Interviewer: What chemical problem does this site pose for a binder?

Designer: The target is an archaeal type II toxin-antitoxin mRNA interferase toxin of the RelE/StbE family. The site mixes hydrophobic helix surface with many charged side chains and a stretch of strand, so a binder has to cover greasy atoms without stranding polar ones. Every structure and change in binding here is predicted, not measured.

Interviewer: The target sequence is: MKYKIKTTKPFEKDFKNSNKNIREIAINKIEKLRNNPHSFKRLHGSLKGKYSLRVGEYRIVYAIDDDKKEVILYCLSHRKKVYERV

The starting nanobody, numbered sequentially along its chain, is: DVQLVESGGGLVNPGGSLRLSCAASGRTSSIYTMGWFRQAPGKEREFVVAINRGGSTKDAVSLEGRFTISRDNAKNTVYLQINSLRPEDTAVYYCASSNLNTINLAQYGIFFDYWGQGTLVTVSS

Backbone model:
């Protein structure tokens, strides 16, 4: 069964404000999260328990709730700003 | 889980109108946004219209306002009114539902969790 995608208000704002090329890449990458959300980079430190999905120079930070089969998208942030946003 | 069943498709003449229905069942309390997409033969699925629980709507600009969505929350049903039908509107029309109440993401199918089987609309020439 595929995972459900949940968003947060910060992610919605980031996605809406990103350019069209980034949005298109993000959509394709998010589809992979529905099928295999555990396959991407695990984060550490203050973001322990979250994951990072590469979208060009940006990153989607997300968490996985395996009990509910949900992936929660927290932000779409420039790679240098990830630890500042979440 | 949620099940979605579309109905109302069929053969119509150009310039005519058609009303599609999508009935939701199952865990309907988790449904916040419902939408319509369509897929013509040999083409990618494309967004048509969506409505969130608060009644806000979004439609595809390319469809020139010919497609109107409405929602009956008591019946867990959405309707798609299609006016001024053209041959290029021939497609399988899919209903979809999301646990997200935002209309800003509704044009992107990736944010919909459940999909119906589709209903065929054929516009004759």

How do they meet?

Designer: Through the binder's CDR3. Its L105, Y108, I110 and F111 cover a patch that includes target F11, F15, I27 and I30. Binder T102 hydrogen-bonds to target E12, and binder D113 pairs with target R34. Each step edits the parent, meaning the best design so far.

Interviewer: We begin with N99W and Y114W, both in CDR3.

Designer: The modelled interaction gets weaker. W99 rests against target K4, K6 and E70, where asparagine made little contact, but W114 only grazes K4, which tyrosine lay against. Binder I110 and F111 lose target I30 and F11, respectively, so the added bulk may unseat the loop.

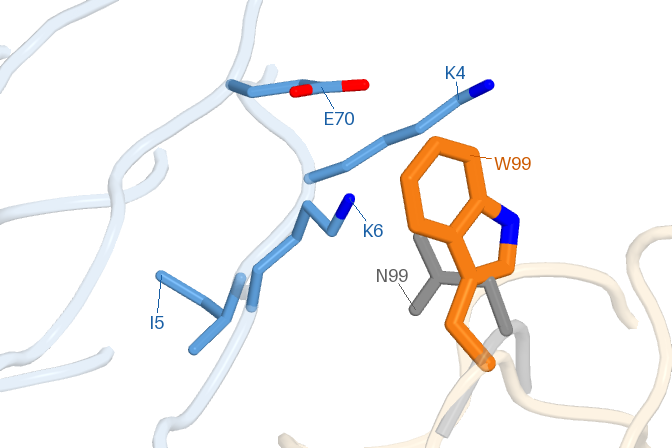
Binder N99W beside target K4, I5, K6 and E70, with the old side chain gray, the new one orange and target residues blue. The close-ups each come from a single predicted structure, whose polar contacts are dashed; some don't hold up in repeat predictions, and the text doesn't count them.

Interviewer: What about S30R in CDR1, with N101S and I110V in CDR3?

Designer: These are predicted to be helpful, and the variant becomes the parent. S101 hydrogen-bonds to target E12, where asparagine had no steady contact. V110 keeps isoleucine's contacts with target I27, I30, E31 and R34, and R30 just reaches target E70. The E12 bonds are a plausible source of the gain, but no edit is isolated.

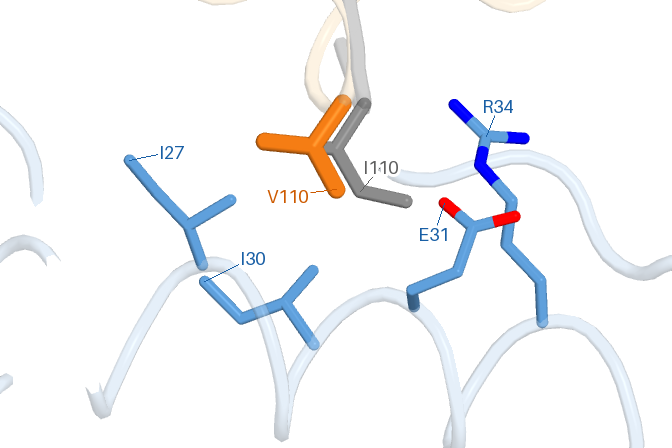
Binder I110V with target I27, I30, E31 and R34.

Interviewer: Next, T102S and Y108H, within CDR3.

Designer: This pair is predicted to be harmful. S102 adds a backbone hydrogen bond with target E12, and H108 still meets target F15 and I27, so the contacts don't explain the loss. Perhaps the smaller, more polar histidine covers those hydrophobic residues less well.

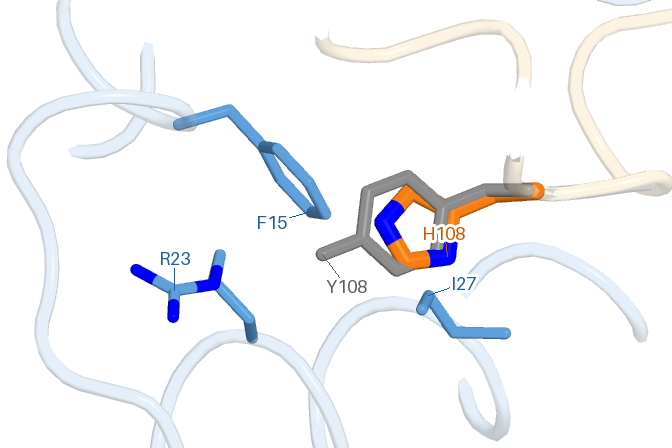
Binder Y108H with target F15, R23 and I27.

Interviewer: And L105Y with F111M?

Designer: The modelled interaction gets far weaker, and no reliable placement emerges. In the parent, L105 lies against target E12 and F15, and F111 against T7, F11, F15 and I30. Reshaping both side chains may spoil the hydrophobic fit.

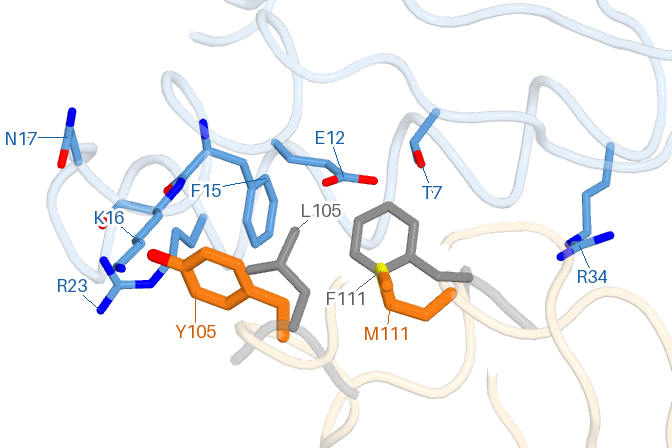
Binder L105Y and F111M laid onto the parent's pose, with target T7, E12, F15, K16, N17, R23 and R34.

Interviewer: What happens with the CDR3 neighbours L100Y and S101N?

Designer: They are predicted to be very harmful. The binder docks differently, with Y100 against target E24 and I27, whereas leucine skimmed T7 and E12. N101 loses serine's bonds to E12. Since the starting design held the original pose with N101, tyrosine is the likelier cause of the move.

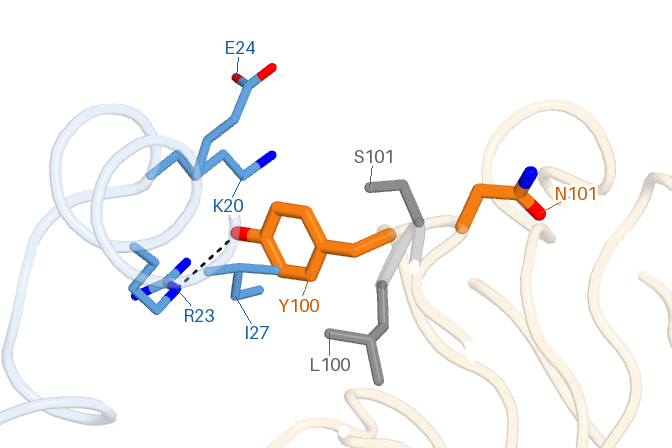
Binder L100Y and S101N, with the old binder laid onto the new pose, near target K20, R23, E24 and I27.

Interviewer: Now T102S again, this time with N104D in the same loop.

Designer: The modelled interaction gets stronger, and both edits are carried forward. Asparagine only brushed target K16, while the negative D104 forms a salt bridge with it. S102 trades packing against target E12 for a backbone hydrogen bond, and binder D113 gains a salt bridge with target K6. Serine's presence here suggests that Y108H caused the earlier loss.

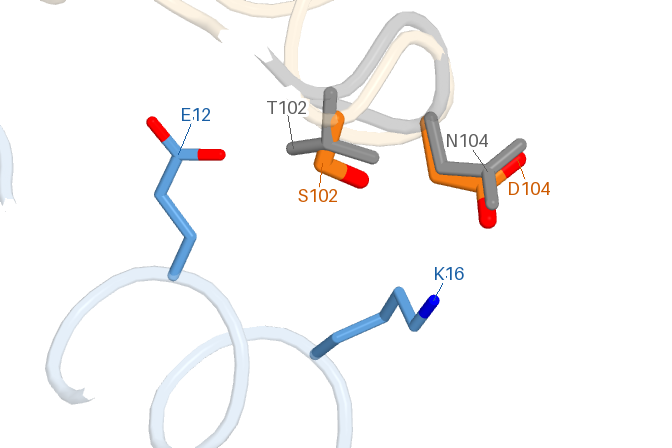
Binder T102S and N104D with target E12 and K16.

Interviewer: How do D104E and F111Y fare?

Designer: The prediction is a much weaker interaction, with no trustworthy pose. Glutamate lengthens the acid that paired with target K16. Tyrosine adds a hydroxyl to a ring lodged by target F11, F15 and I30, where burying a polar group could be costly.

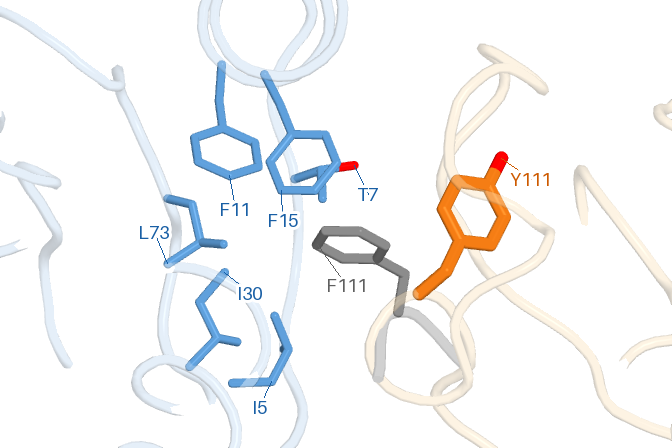
Binder F111Y laid onto the parent's pose, with target I5, T7, F11, F15, I30 and L73.

Interviewer: Suppose D104E comes with Y114W instead.

Designer: That is predicted to be harmless, though no better, so the parent stays. E104 loses target K16, and W114 keeps only a slight touch on K4. Binder V110 and F111 gain contacts with target R34 and I5, which may compensate. This shifts suspicion to F111Y in the previous step, and to N99W in the first.

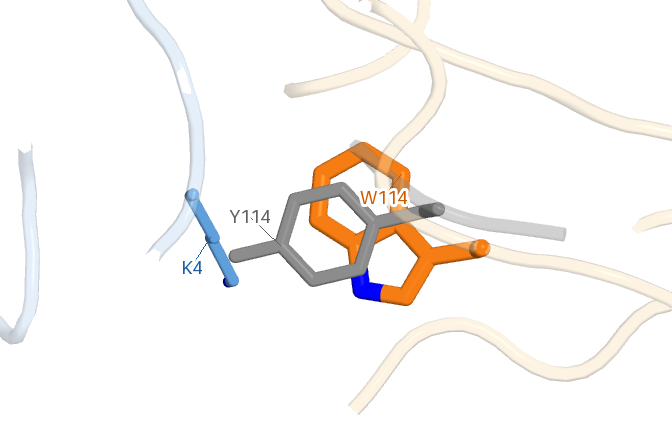
Binder Y114W beside target K4.

Interviewer: What do N99T and L105G do?

Designer: They weaken the modelled interaction. T99 loses asparagine's hydrogen bond to the backbone of target T7. Leucine covered target E12, F15 and K16, but glycine has no side chain and hardly reaches F15. Backbone bonds from binder V110 and F112 to target R34 also go, which suggests a looser loop.

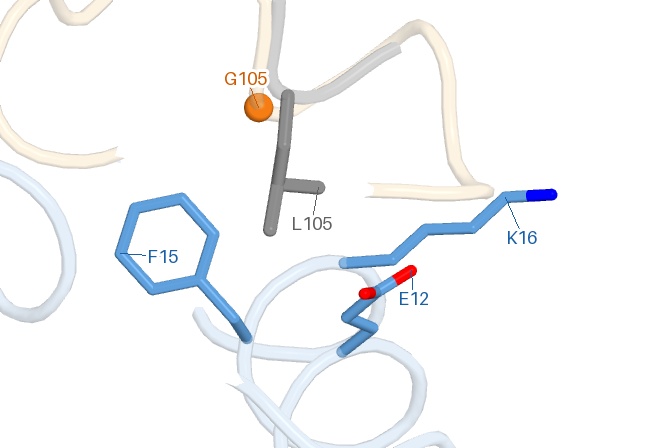
Binder L105G with target E12, F15 and K16.

Interviewer: Then L105F and Y108M.

Designer: A large loss is predicted, and the binder's position becomes uncertain. The parent's L105 and Y108 both lean on target F15, with Y108 also reaching I27. The replacements are hydrophobic too, so I infer that shape matters here as well as greasiness.

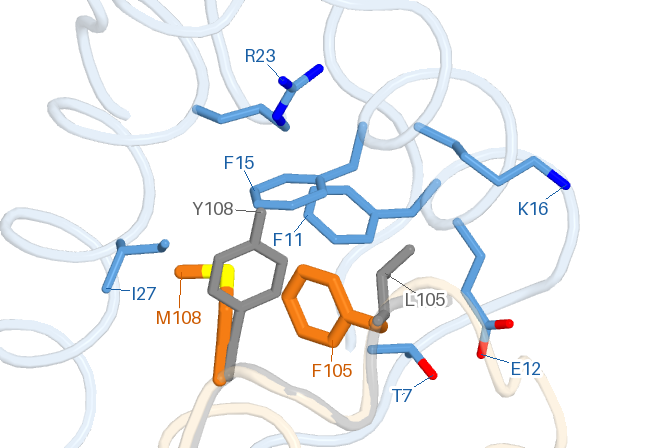
Binder L105F and Y108M laid onto the parent's pose, with target T7, F11, E12, F15, K16, R23 and I27.

Interviewer: And D104Y together with F111Y?

Designer: The modelled interaction is far weaker, with no dependable pose. Y104 removes the charge that faced target K16, and Y111 again brings a hydroxyl to the hydrophobic patch. Both variants carrying F111Y lose their placement, which points toward that edit without isolating it.

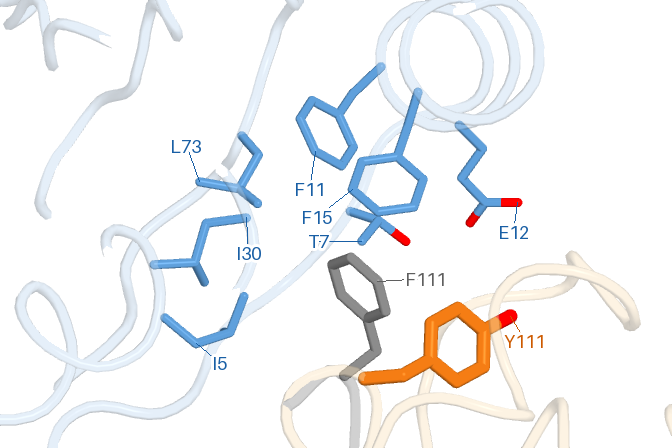
Binder F111Y laid onto the parent's pose, with target I5, T7, F11, E12, F15, I30 and L73.

Interviewer: What about L100H, L105V and F111L?

Designer: Together they are predicted to do great harm. H100 only skims target T7 and E12, where leucine sat snugly. V105 keeps F15 but loses E12 and K16, while L111 keeps T7 but loses F11, F15 and I30. The smaller side chains at 105 and 111 seem to leave the patch underfilled.

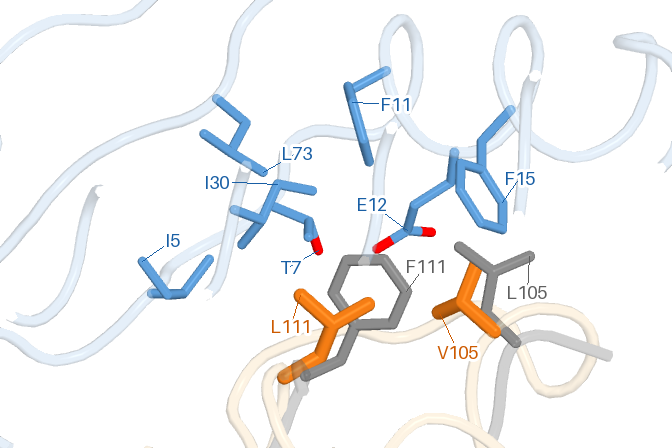
Binder F111L and L105V with target I5, T7, F11, E12, F15, I30 and L73.

Interviewer: Next come I103V and G109P, also in CDR3.

Designer: The modelled interaction strengthens, giving a new parent. Neither old residue has a steady target contact, nor does V103, and P109 merely brushes target R34, so their own contacts explain little. Proline restricts the backbone and may steady the loop. Elsewhere, binder N99 adds a hydrogen bond to target T7, and binder S101 meets target K9.

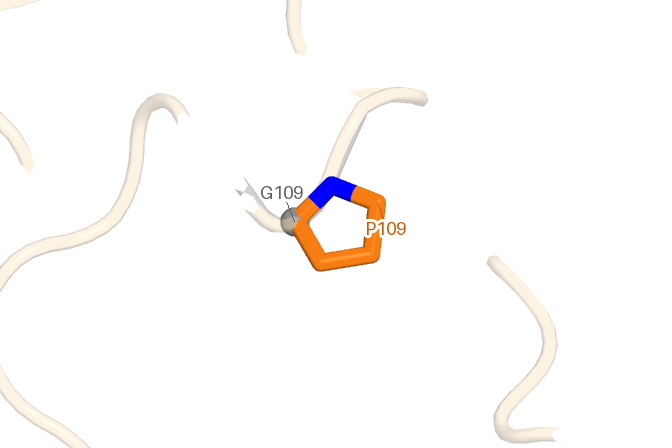
Binder G109P, with no target residue close enough to be drawn.

Interviewer: How about N99I and L105Y?

Designer: The pair is predicted to be harmful. I99 lies against target K4 and K6, but its side chain cannot hydrogen-bond, and asparagine's bonds to T7 are gone. Y105 bonds to T7 and reaches F11, keeping E12 and F15 but losing K16. So a ring can be accommodated at 105, at least in this parent, though the combination still falls short.

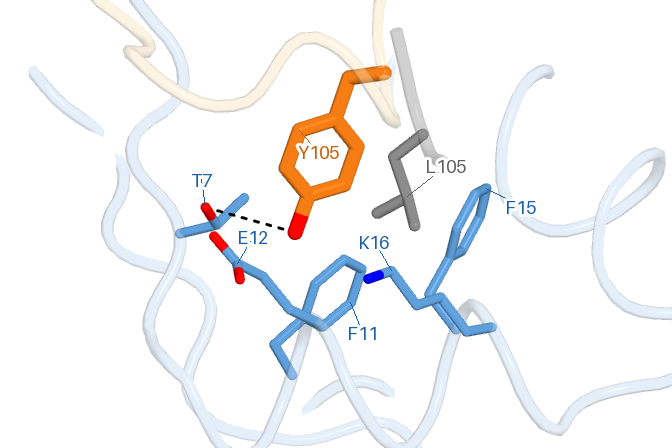
Binder L105Y with target T7, F11, E12, F15 and K16.

Interviewer: Now Y108A, F111V and D113E.

Designer: The modelled interaction gets much weaker, and no pose is convincing. Both rings covering target F15 are removed. Glutamate also lengthens D113, which bonded to the backbone of target I5 and paired with K6. Lost hydrophobic cover is a likely reason, but the edits can't be separated.

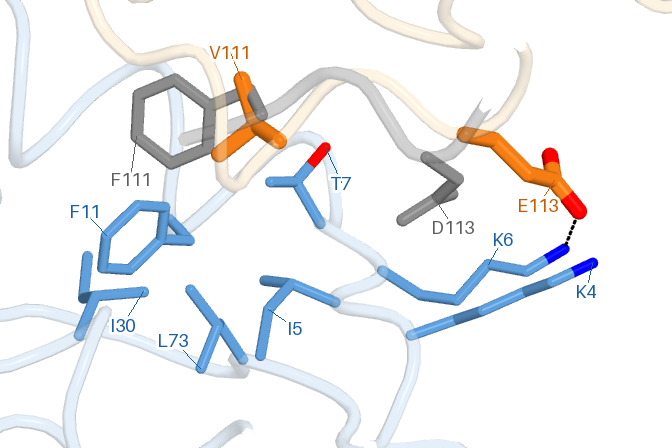
Binder F111V and D113E laid onto the parent's pose, with target K4, I5, K6, T7, F11, I30 and L73.

Interviewer: What follows from N99H and D113V?

Designer: A much weaker modelled interaction, in a different pose. The parent's N99 and D113 hold the target's strand through I5, K6 and T7. Now H99 sits by target E24 and I27, and V113 grazes R23. Those polar bonds to the strand may help set the binder's orientation.

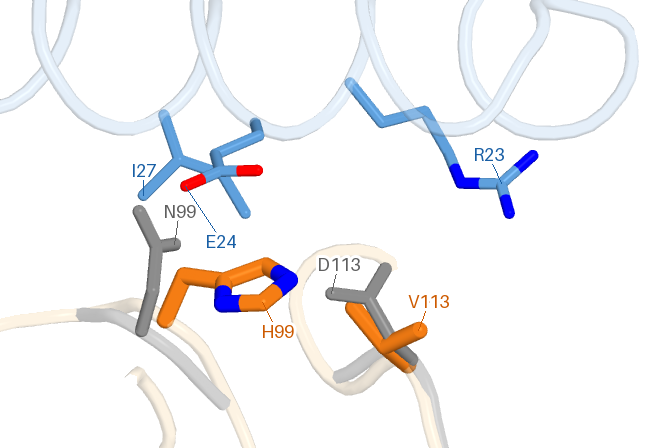
Binder N99H and D113V, with the old binder laid onto the new pose, near target R23, E24 and I27.

Interviewer: And L100I with S101P?

Designer: These are predicted to be harmless, with no gain, so the parent stays. I100 sits more loosely by target T7 and E12 than leucine did, and P101 loses serine's contacts with K9 and E12. Binder N99 swaps its bonds with target T7 for one to E70, and binder L105 gains target F11. Apparently this polar edge can rearrange at little cost.

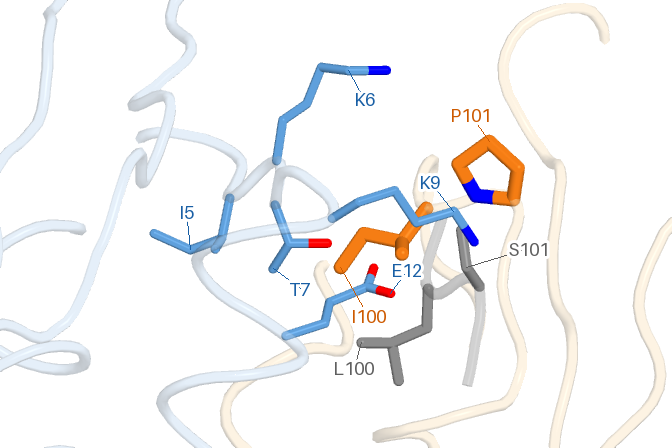
Binder L100I and S101P with target I5, K6, T7, K9 and E12.

Interviewer: Which design is best overall?

Designer: The one carrying S30R, N101S, T102S, I103V, N104D, G109P and I110V. Its modelled interaction is far stronger than the starting design's, and its interface is predicted with confidence.

Its sequence is: DVQLVESGGGLVNPGGSLRLSCAASGRTSRIYTMGWFRQAPGKEREFVVAINRGGSTKDAVSLEGRFTISRDNAKNTVYLQINSLRPEDTAVYYCASSNLSSVDLAQYPVFFDYWGQGTLVTVSS

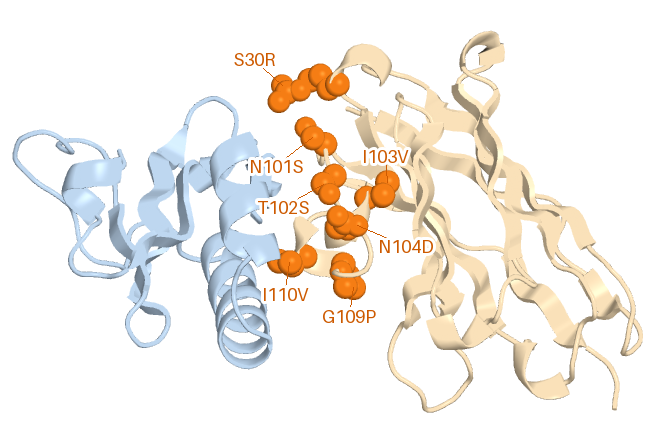
The whole final complex, with the target pale blue, the binder pale orange and side chains that differ from the start as orange spheres.

Interviewer: So what does this target want from a binder?

Designer: The predictions favor a closely fitted hydrophobic group over target F11, F15, I27 and I30: leucine at binder 105, tyrosine at 108, a branched aliphatic residue at 110 and phenylalanine at 111. Every variant changing 111 suffers a large predicted loss, though always alongside other edits.

Around that group they favor short polar side chains, with binder N99 and D113 along the target's strand, serines at 101 and 102 by target E12, and aspartate at 104 facing target K16. The E12 and K16 contacts appear more negotiable. Leucine or isoleucine suits 100. Proline at 109 and arginine at 30 accompany predicted gains, although R30 pairs with target E70 while lying near the like charges of K6 and K68.

They argue against rings at binder 99 or 100, shrinking the side chains that cover target F15, adding a hydroxyl at 111, and giving up the polar side chains that face the strand.